Side-chain changes in a minibinder against a DUF192 domain-containing protein

The target is a DUF192 domain-containing protein from Acidobacteriota, or possibly one domain of it: MATQKPNRFYVYNTTRETFVATEAKLADGYVSRLVGLLGKTRRWARPGQGLWIVPSHGVHTIGMLFAIDLVFLDRDGRVVHTEEYVRPFRISRVTLKAQSVLELPPYTVFRSGTQVGDRLEIGKVDGRPGVTMDDRAPAR

The starting binder has 67 residues: MSKLDEYAFDLAYASRPPLPGKSLDEMIALIARRYGFTPEEEAEFRRLAHKYFAQAEAEDAEEEARQ

The two are predicted to dock like this:
């Protein structure tokens, strides 16, 4: 078992006591935020996957090959908006309340029970469950 | 038709490998109820979701064998 320190994050909904993602990647650079999930196939959309885009007030699915779920977070990790089953070639709601966006496999919002107002804990995966560390996200 | 097919395809691939919690059949029933599928639509959704789940399972097994 090998633990990769950089670029893998768990996303846990503390309100619902469910995982939203278990191996999410961080997109915090200009190019990575612009690229997002372009070029990924449905095989990327496995349970536990995610892309955490920071900073972001909204995203688009132009050029994507499959539907995704979106969870919009404020700087405290609180859910301010969700969009379920967003098909390719759409532009999401844009809101200044959101400081980051999670792009997730379809049905993840429903499966996790995630709703507006819930609090998500995002932490690095380092082999110790429950550790919360966000050295790539903007400080609150 | 193509909407049910697309929905089932995406659900099946988003359900492999299974996470702890709701099974594929539980998710099918909940989604059908949430979106108001008729009994005929739900039956087709279930058939398609299982078809695509088996395909995804086979693809996963093939990929693992290559590694």
């Amino acid at each position: 078992m090998a633990t990769q320190k950089p670029n893998r994050f768990y996303v846990y909904n503390t309100t619902r006591e469910t995982f939203v993602a278990t191996e999410a990647k961080l997109a915090d650079g200009y190019v990575s935020r612009l690229v997002g999930l372009l070029g990924k196939t449905r095989r990327w959309a496995r349970p536990g996957q995610g892309l955490w885009i920071v900073p972001s007030h909204g995203v688009h699915t132009i050029g994507m090959l499959f539907a995704i779920d979106l969870v919009f977070l404020d700087r405290d990790g609180r859910v301010v908006h969700t969009e379920e089953y967003v098909r390719p070639f759409r532009i999401s709601r844009v809101t200044l309340k959101a400081q980051s966006v999670l792009e997730l496999p379809p049905y993840t919002v429903f499966r996790s029970g995630t709703q507006v107002g819930d609090r998500l804990e995002i932490g690095k995966v380092d082999g110790r469950p429950g550790v919360t560390m966000d050295d790539r996200a903007p400080a609150r | 038709m193509s909407k049910l097919d697309e929905y089932a395809f995406d659900l099946a691939y988003a359900s492999r490998p299974p996470l702890p919690g709701k099974s594929l059949d539980e998710m099918i029933a909940l989604i059908a109820r949430r979106y108001g599928f008729t009994p005929e639509e739900e039956a087709e959704f279930r058939r398609l979701a299982h078809k695509y789940f088996a395909q995804a399972e086979a693809e996963d097994a093939e990929e693992e064998a290559r590694q």

The site combines aromatic and proline surfaces (target Tyr85, Pro106, Tyr107 and Phe110) with charged side chains, including Arg42, Arg43, Glu84 and Arg111. The binder's first helix runs past target Arg42, Tyr85 and Tyr107, the following loop reaches Pro47, the second helix covers Phe110, and the third approaches Arg43.

All structures and outcomes here are computed predictions, not experimental measurements. Each variant is compared with the parent sequence, meaning the best design up to that point, and every change is to the binder.

Variant 1. When it comes to Phe9Leu, predicted binding gets much better. Both side chains rest against target Arg42 from the first helix, but new contacts appear nearby: binder Asp10 meets target Pro106, binder Tyr13 meets target Arg43, and binder Arg16 hydrogen-bonds to the backbone of target Arg42. The smaller leucine may let the helix settle more closely. This variant becomes the parent sequence.

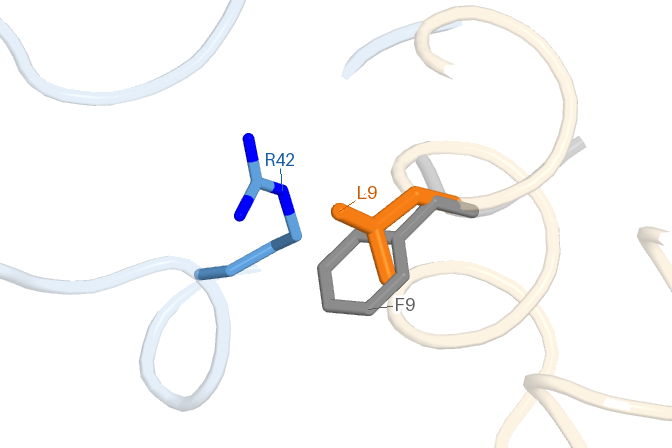
Phe9Leu beside target Arg42, with the old side chain in gray, the new one in orange and the target in blue. Throughout, dashed lines are the polar contacts of just the one model drawn; the discussion ignores those that don't recur across predictions.

Variant 2. When you put Asp10Ser and Arg34Glu into the binder, predicted affinity falls sharply, and no reliable bound arrangement emerges. In the parent sequence, Asp10 forms a salt bridge with target Arg42 and a hydrogen bond with target Tyr85, while Arg34, on the second helix, pairs with target Glu84. Serine lacks the charge for the first pairing, and glutamate would make the second repulsive. Either could explain the loss, and neither is kept.

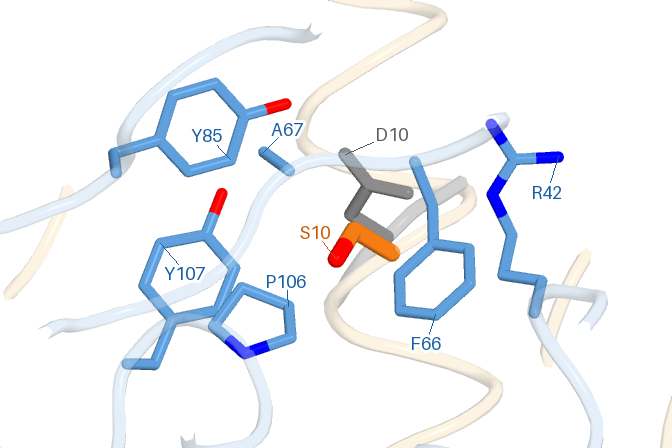
Asp10Ser, laid onto the parent's pose, near target Arg42, Tyr85 and Pro106.

Variant 3. Under Tyr13Asp and Ile31Met, the interface is expected to become much weaker. Binder Tyr13, on the first helix, lies against target Arg42 and Arg43, and binder Ile31, on the second, against target Tyr107 and Phe110. Aspartate might seem a natural partner for arginines, but it gives up the broad ring they can lie along. The variant cannot be placed with confidence, so that explanation is tentative. The parent sequence stays.

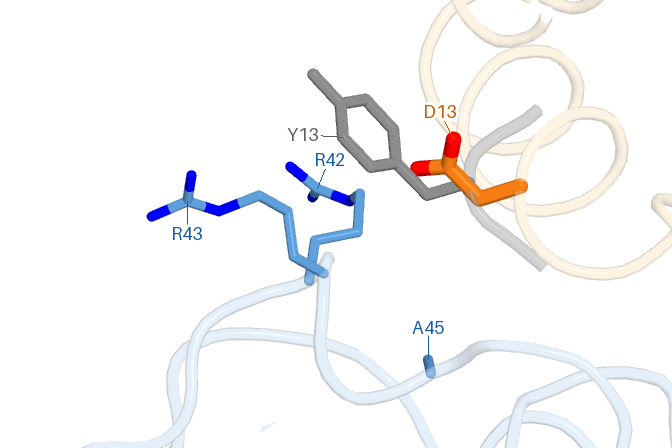
Tyr13Asp with target Arg42, Arg43 and Ala45.

Variant 4. Here's what Tyr13Asp with Ile31Leu does to this binder: it greatly lowers predicted affinity, again leaving its placement uncertain. The shared loss of the tyrosine ring is a suspect. However, leucine branches differently from isoleucine and may also fit less well against target Tyr107 and Phe110. Both changes are dropped.

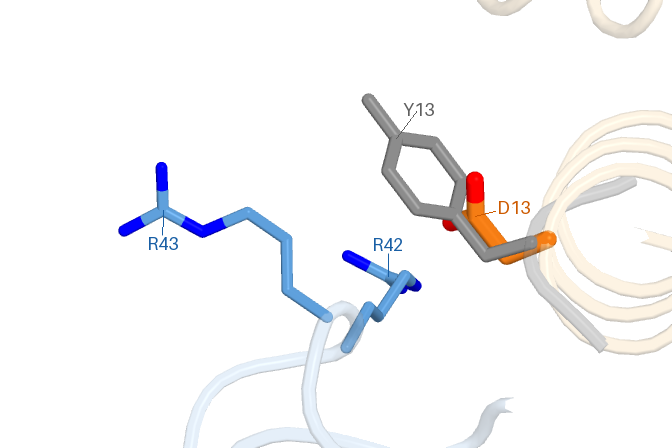
Tyr13Asp beside target Arg42 and Arg43.

Variant 5. In the modelled complex, the variant with Lys3Arg and Glu57Leu binds more favorably than the parent sequence. Binder Lys3, early in the first helix, has no lasting target contact, and its replacement sits near the similarly charged target Arg87. Position 57, on the third helix, has no steady partner before or after. The contacts do not explain the gain, but both changes carry forward.

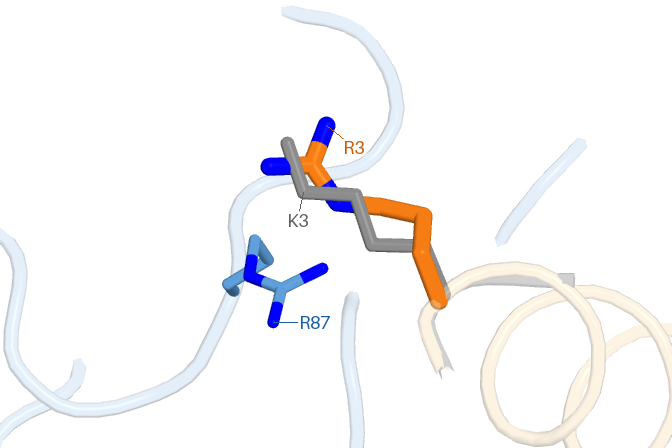
Lys3Arg near target Arg87.

Variant 6. It would seem that Leu11Lys, Arg16Met and Ile31Leu leave predicted affinity far lower, with no dependable structure for the complex. Binder Leu11 and Ile31 both touch target Tyr107, where a charged lysine may be poorly accommodated. Binder Arg16, in the loop, hydrogen-bonds to the backbone of target Arg42 and Arg43, which a methionine side chain cannot reproduce. The effects cannot be separated, and all three changes are discarded.

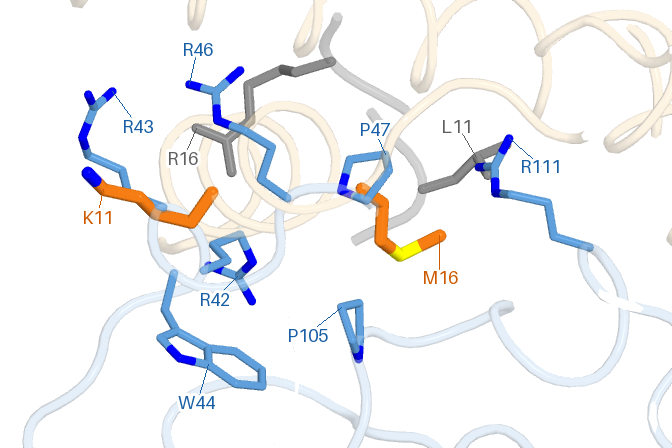
Arg16Met and Leu11Lys, laid onto the parent's pose, with target Arg42, Arg43, Arg46 and Arg111.

Variant 7. Now, when it comes to Asp60Glu, predicted binding stays about where it was. On the third helix, the aspartate forms salt bridges with target Arg43 and Arg46, whereas the longer glutamate keeps only the one to Arg46. This suggests that the lost bridge contributes little. The parent sequence retains Asp60.

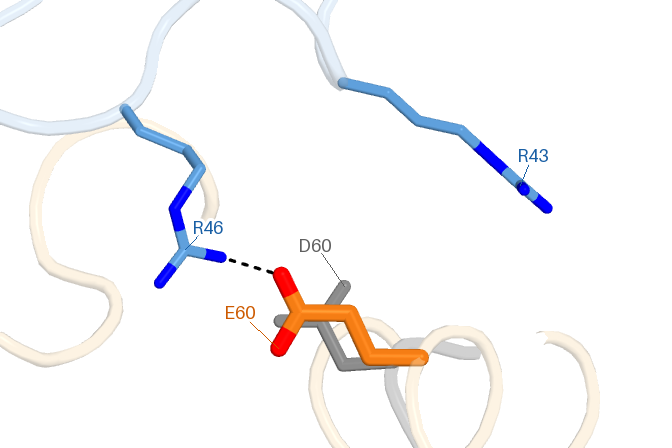
Asp60Glu with target Arg43 and Arg46.

Variant 8. When you put Ile31Phe into the binder, computed affinity falls steeply. Isoleucine touches both target Tyr107 and Phe110, but phenylalanine touches only Tyr107. Although binder Met27 picks up target Phe110, binder Glu6 loses its backbone hydrogen bond with target Tyr85, and binder Asp10 leaves target Pro106. The bulky ring probably disturbs the seating of both helices, so more hydrophobic surface need not mean a better fit. Ile31 stays.

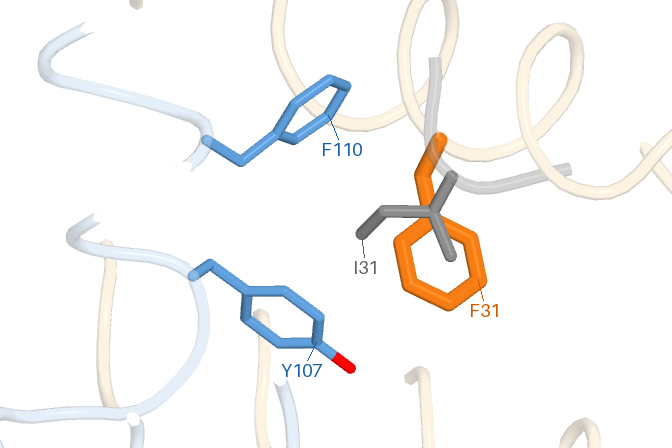
Ile31Phe with target Tyr107 and Phe110.

Variant 9. Under Tyr7Glu, Ala12Gly and Pro20Tyr, the interface is predicted to become stronger. In the binder's loop, Pro20 only grazes target Pro47 and Arg111. Tyrosine spreads across those residues and target Phe19, Thr22, Gly48 and Asp135, and hydrogen-bonds to Thr22, as suits a ring with a polar tip on a mixed surface. In the first helix, Glu7 keeps the old contacts with target Tyr85 and Tyr107 and adds a salt bridge to target Arg87, while position 12 remains without a steady partner. Some hydrogen bonds to target Tyr85 and Arg111 disappear elsewhere. This comparison cannot divide the credit, and all three changes enter the parent sequence.

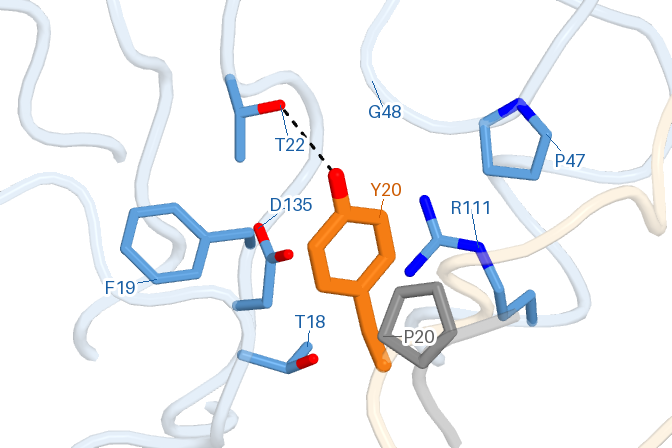
Pro20Tyr among target Phe19, Thr22, Pro47, Gly48, Arg111 and Asp135.

Variant 10. Here's what Glu7Asp and Arg34Pro do: they lower predicted affinity greatly and leave the binding geometry unresolved. The shorter aspartate may struggle to reach target Arg87. Proline removes the side chain that pairs with target Glu84 and leans on target Phe110, and it may also distort the second helix. Neither change is adopted.

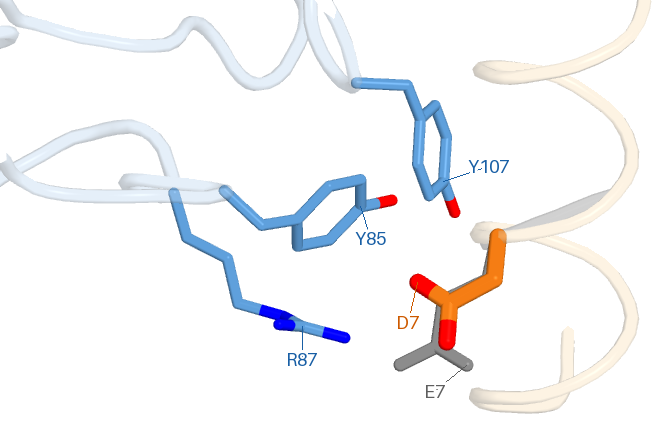
Glu7Asp, laid onto the parent's pose, near target Tyr85, Arg87 and Tyr107.

Variant 11. Modelled with the target, the variant carrying Leu11Ala, Ala14Leu and Arg16Asp binds far less favorably than the parent sequence and finds no convincing position. Alanine at 11 would cover less of target Tyr107, while leucine at 14 could crowd target Pro106. Aspartate at 16 complements the nearby target arginines in charge, but its side chain cannot donate hydrogen bonds to their backbone. Any of these may contribute, and the parent sequence stands.

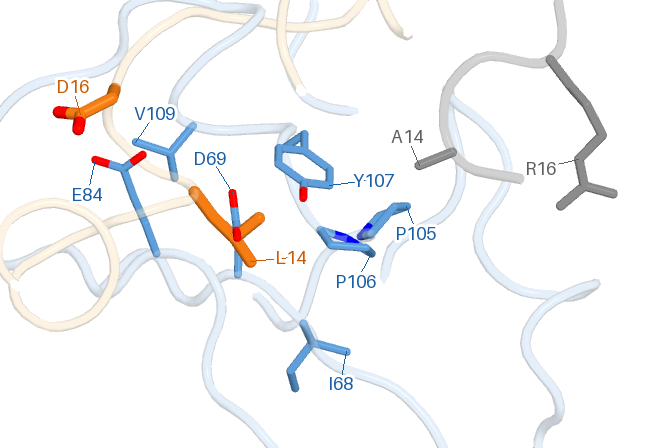
Arg16Asp and Ala14Leu, laid onto the parent's pose, with target Glu84, Pro105, Pro106 and Tyr107.

Variant 12. It would seem that Asp10Phe, Leu30Phe and Ile31Val leave expected affinity much lower. With no trustworthy pose, only the old contacts offer clues. Phenylalanine at 10 cannot keep the polar links to target Arg42 and Tyr85, while enlarging position 30 and trimming 31 reshapes the surface that meets target Phe110. None of these changes carries forward.

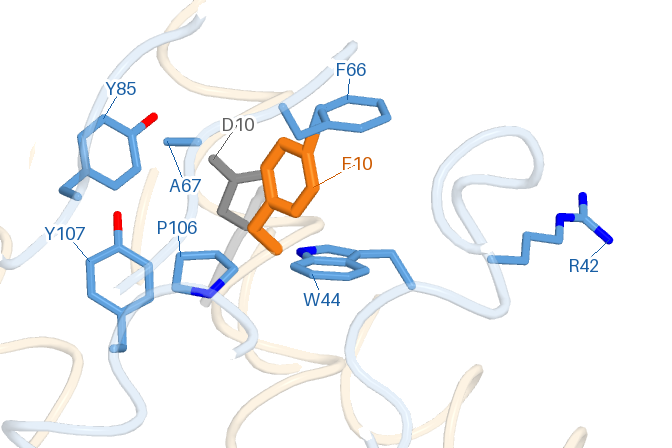
Asp10Phe with target Arg42, Phe66, Tyr85 and Pro106.

Variant 13. When it comes to Tyr20Pro, predicted binding gets worse. The restored proline merely brushes target Arg111, giving up the broad packing and the hydrogen bond to target Thr22. Binder Ala14 regains a backbone hydrogen bond with target Arg111, apparently too little to compensate. This reversal isolates Tyr20 as a contributor, and the parent sequence keeps it.

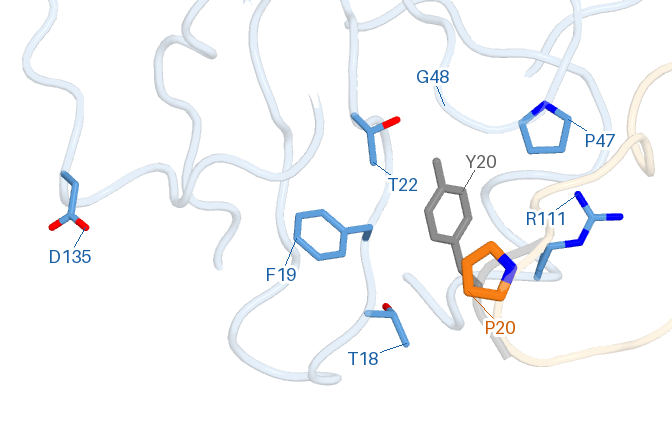
Tyr20Pro among target Phe19, Thr22, Pro47 and Arg111.

Variant 14. When you put Asp10Leu and Leu30Glu into the binder, modelled affinity falls a long way. Leu10 nestles against target Phe66, Tyr85 and Pro106 but loses the salt bridge to Arg42 and the hydrogen bond to Tyr85. Binder Glu30 still meets target Phe110, now placing a charge against a nonpolar ring. Other contacts shift both ways, including loss of binder Tyr20's hydrogen bond. Mismatched polarity at either changed position is a plausible cause, and both changes are set aside.

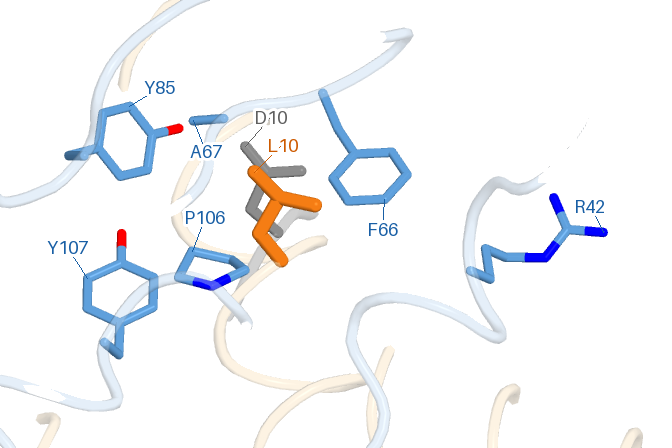
Asp10Leu with target Arg42, Phe66, Tyr85 and Pro106.

Variant 15. Under Glu7Leu, Tyr20Pro and Arg34Glu, the computed interface becomes much weaker. Leu7 keeps contact with target Tyr85 and Tyr107 but has no salt bridge to Arg87. Binder Pro20 touches only target Arg111 and Met133, and binder Glu34 loses the pairing with target Glu84 and hardly reaches Phe110. The drop exceeds that for Tyr20Pro alone, suggesting that at least one of the other changes also costs something. The parent sequence is unchanged.

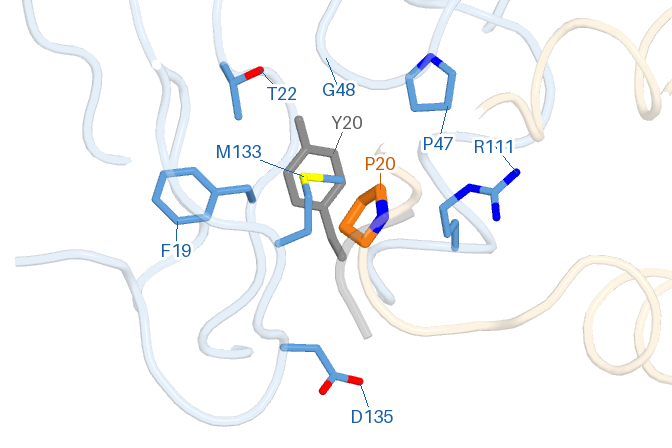
Tyr20Pro with target Phe19, Thr22, Pro47, Arg111 and Met133.

Variant 16. Here's what Tyr20Gln and Met27Asp do to this binder: they lower predicted affinity. Glutamine holds none of the tyrosine's contacts steadily. On the second helix, Asp27 stays against target Phe110 and exchanges packing on target Arg111 for a salt bridge. That bridge and some regained hydrogen bonds from the first helix seem not to make up for the missing ring, though Asp27 may have a cost of its own. Neither change is kept.

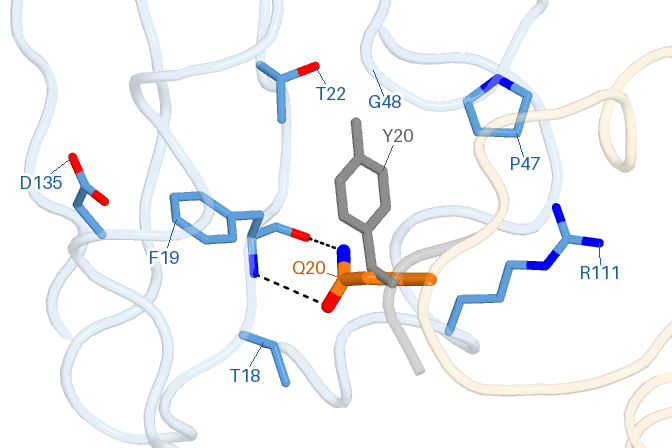
Tyr20Gln among target Phe19, Thr22, Pro47, Arg111 and Asp135.

The best design overall is variant 9, which is predicted to bind far better than the start and has a confidently modelled interface. It carries Lys3Arg, Tyr7Glu, Phe9Leu, Ala12Gly, Pro20Tyr and Glu57Leu.

Its sequence is: MSRLDEEALDLGYASRPPLYGKSLDEMIALIARRYGFTPEEEAEFRRLAHKYFAQALAEDAEEEARQ

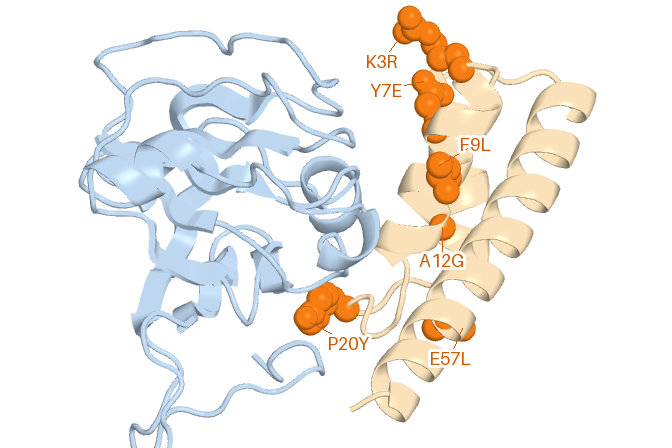
The final complex, with the target in pale blue, the binder in pale orange and the side chains that differ from the start as orange spheres.

The predictions most clearly favor three binder residues, each tested by a single change. Leucine does better than phenylalanine at 9, beside target Arg42. Tyrosine does better than proline at 20, where it covers the patch around target Thr22 and Pro47. Isoleucine does better than phenylalanine at 31, against target Tyr107 and Phe110.

With less certainty, because the changes come in groups, the predictions favor matched charges: binder Asp10 for target Arg42, binder Glu7 for target Arg87, and binder Arg34 for target Glu84. They also favor keeping the binder's ring at 13, its hydrogen-bonding arginine at 16, a small side chain at 14, and leucines at 11 and 30. They argue against extra bulk at 31, charges in place of those leucines, and acids placed at 13 or 16 simply because the target has arginines nearby.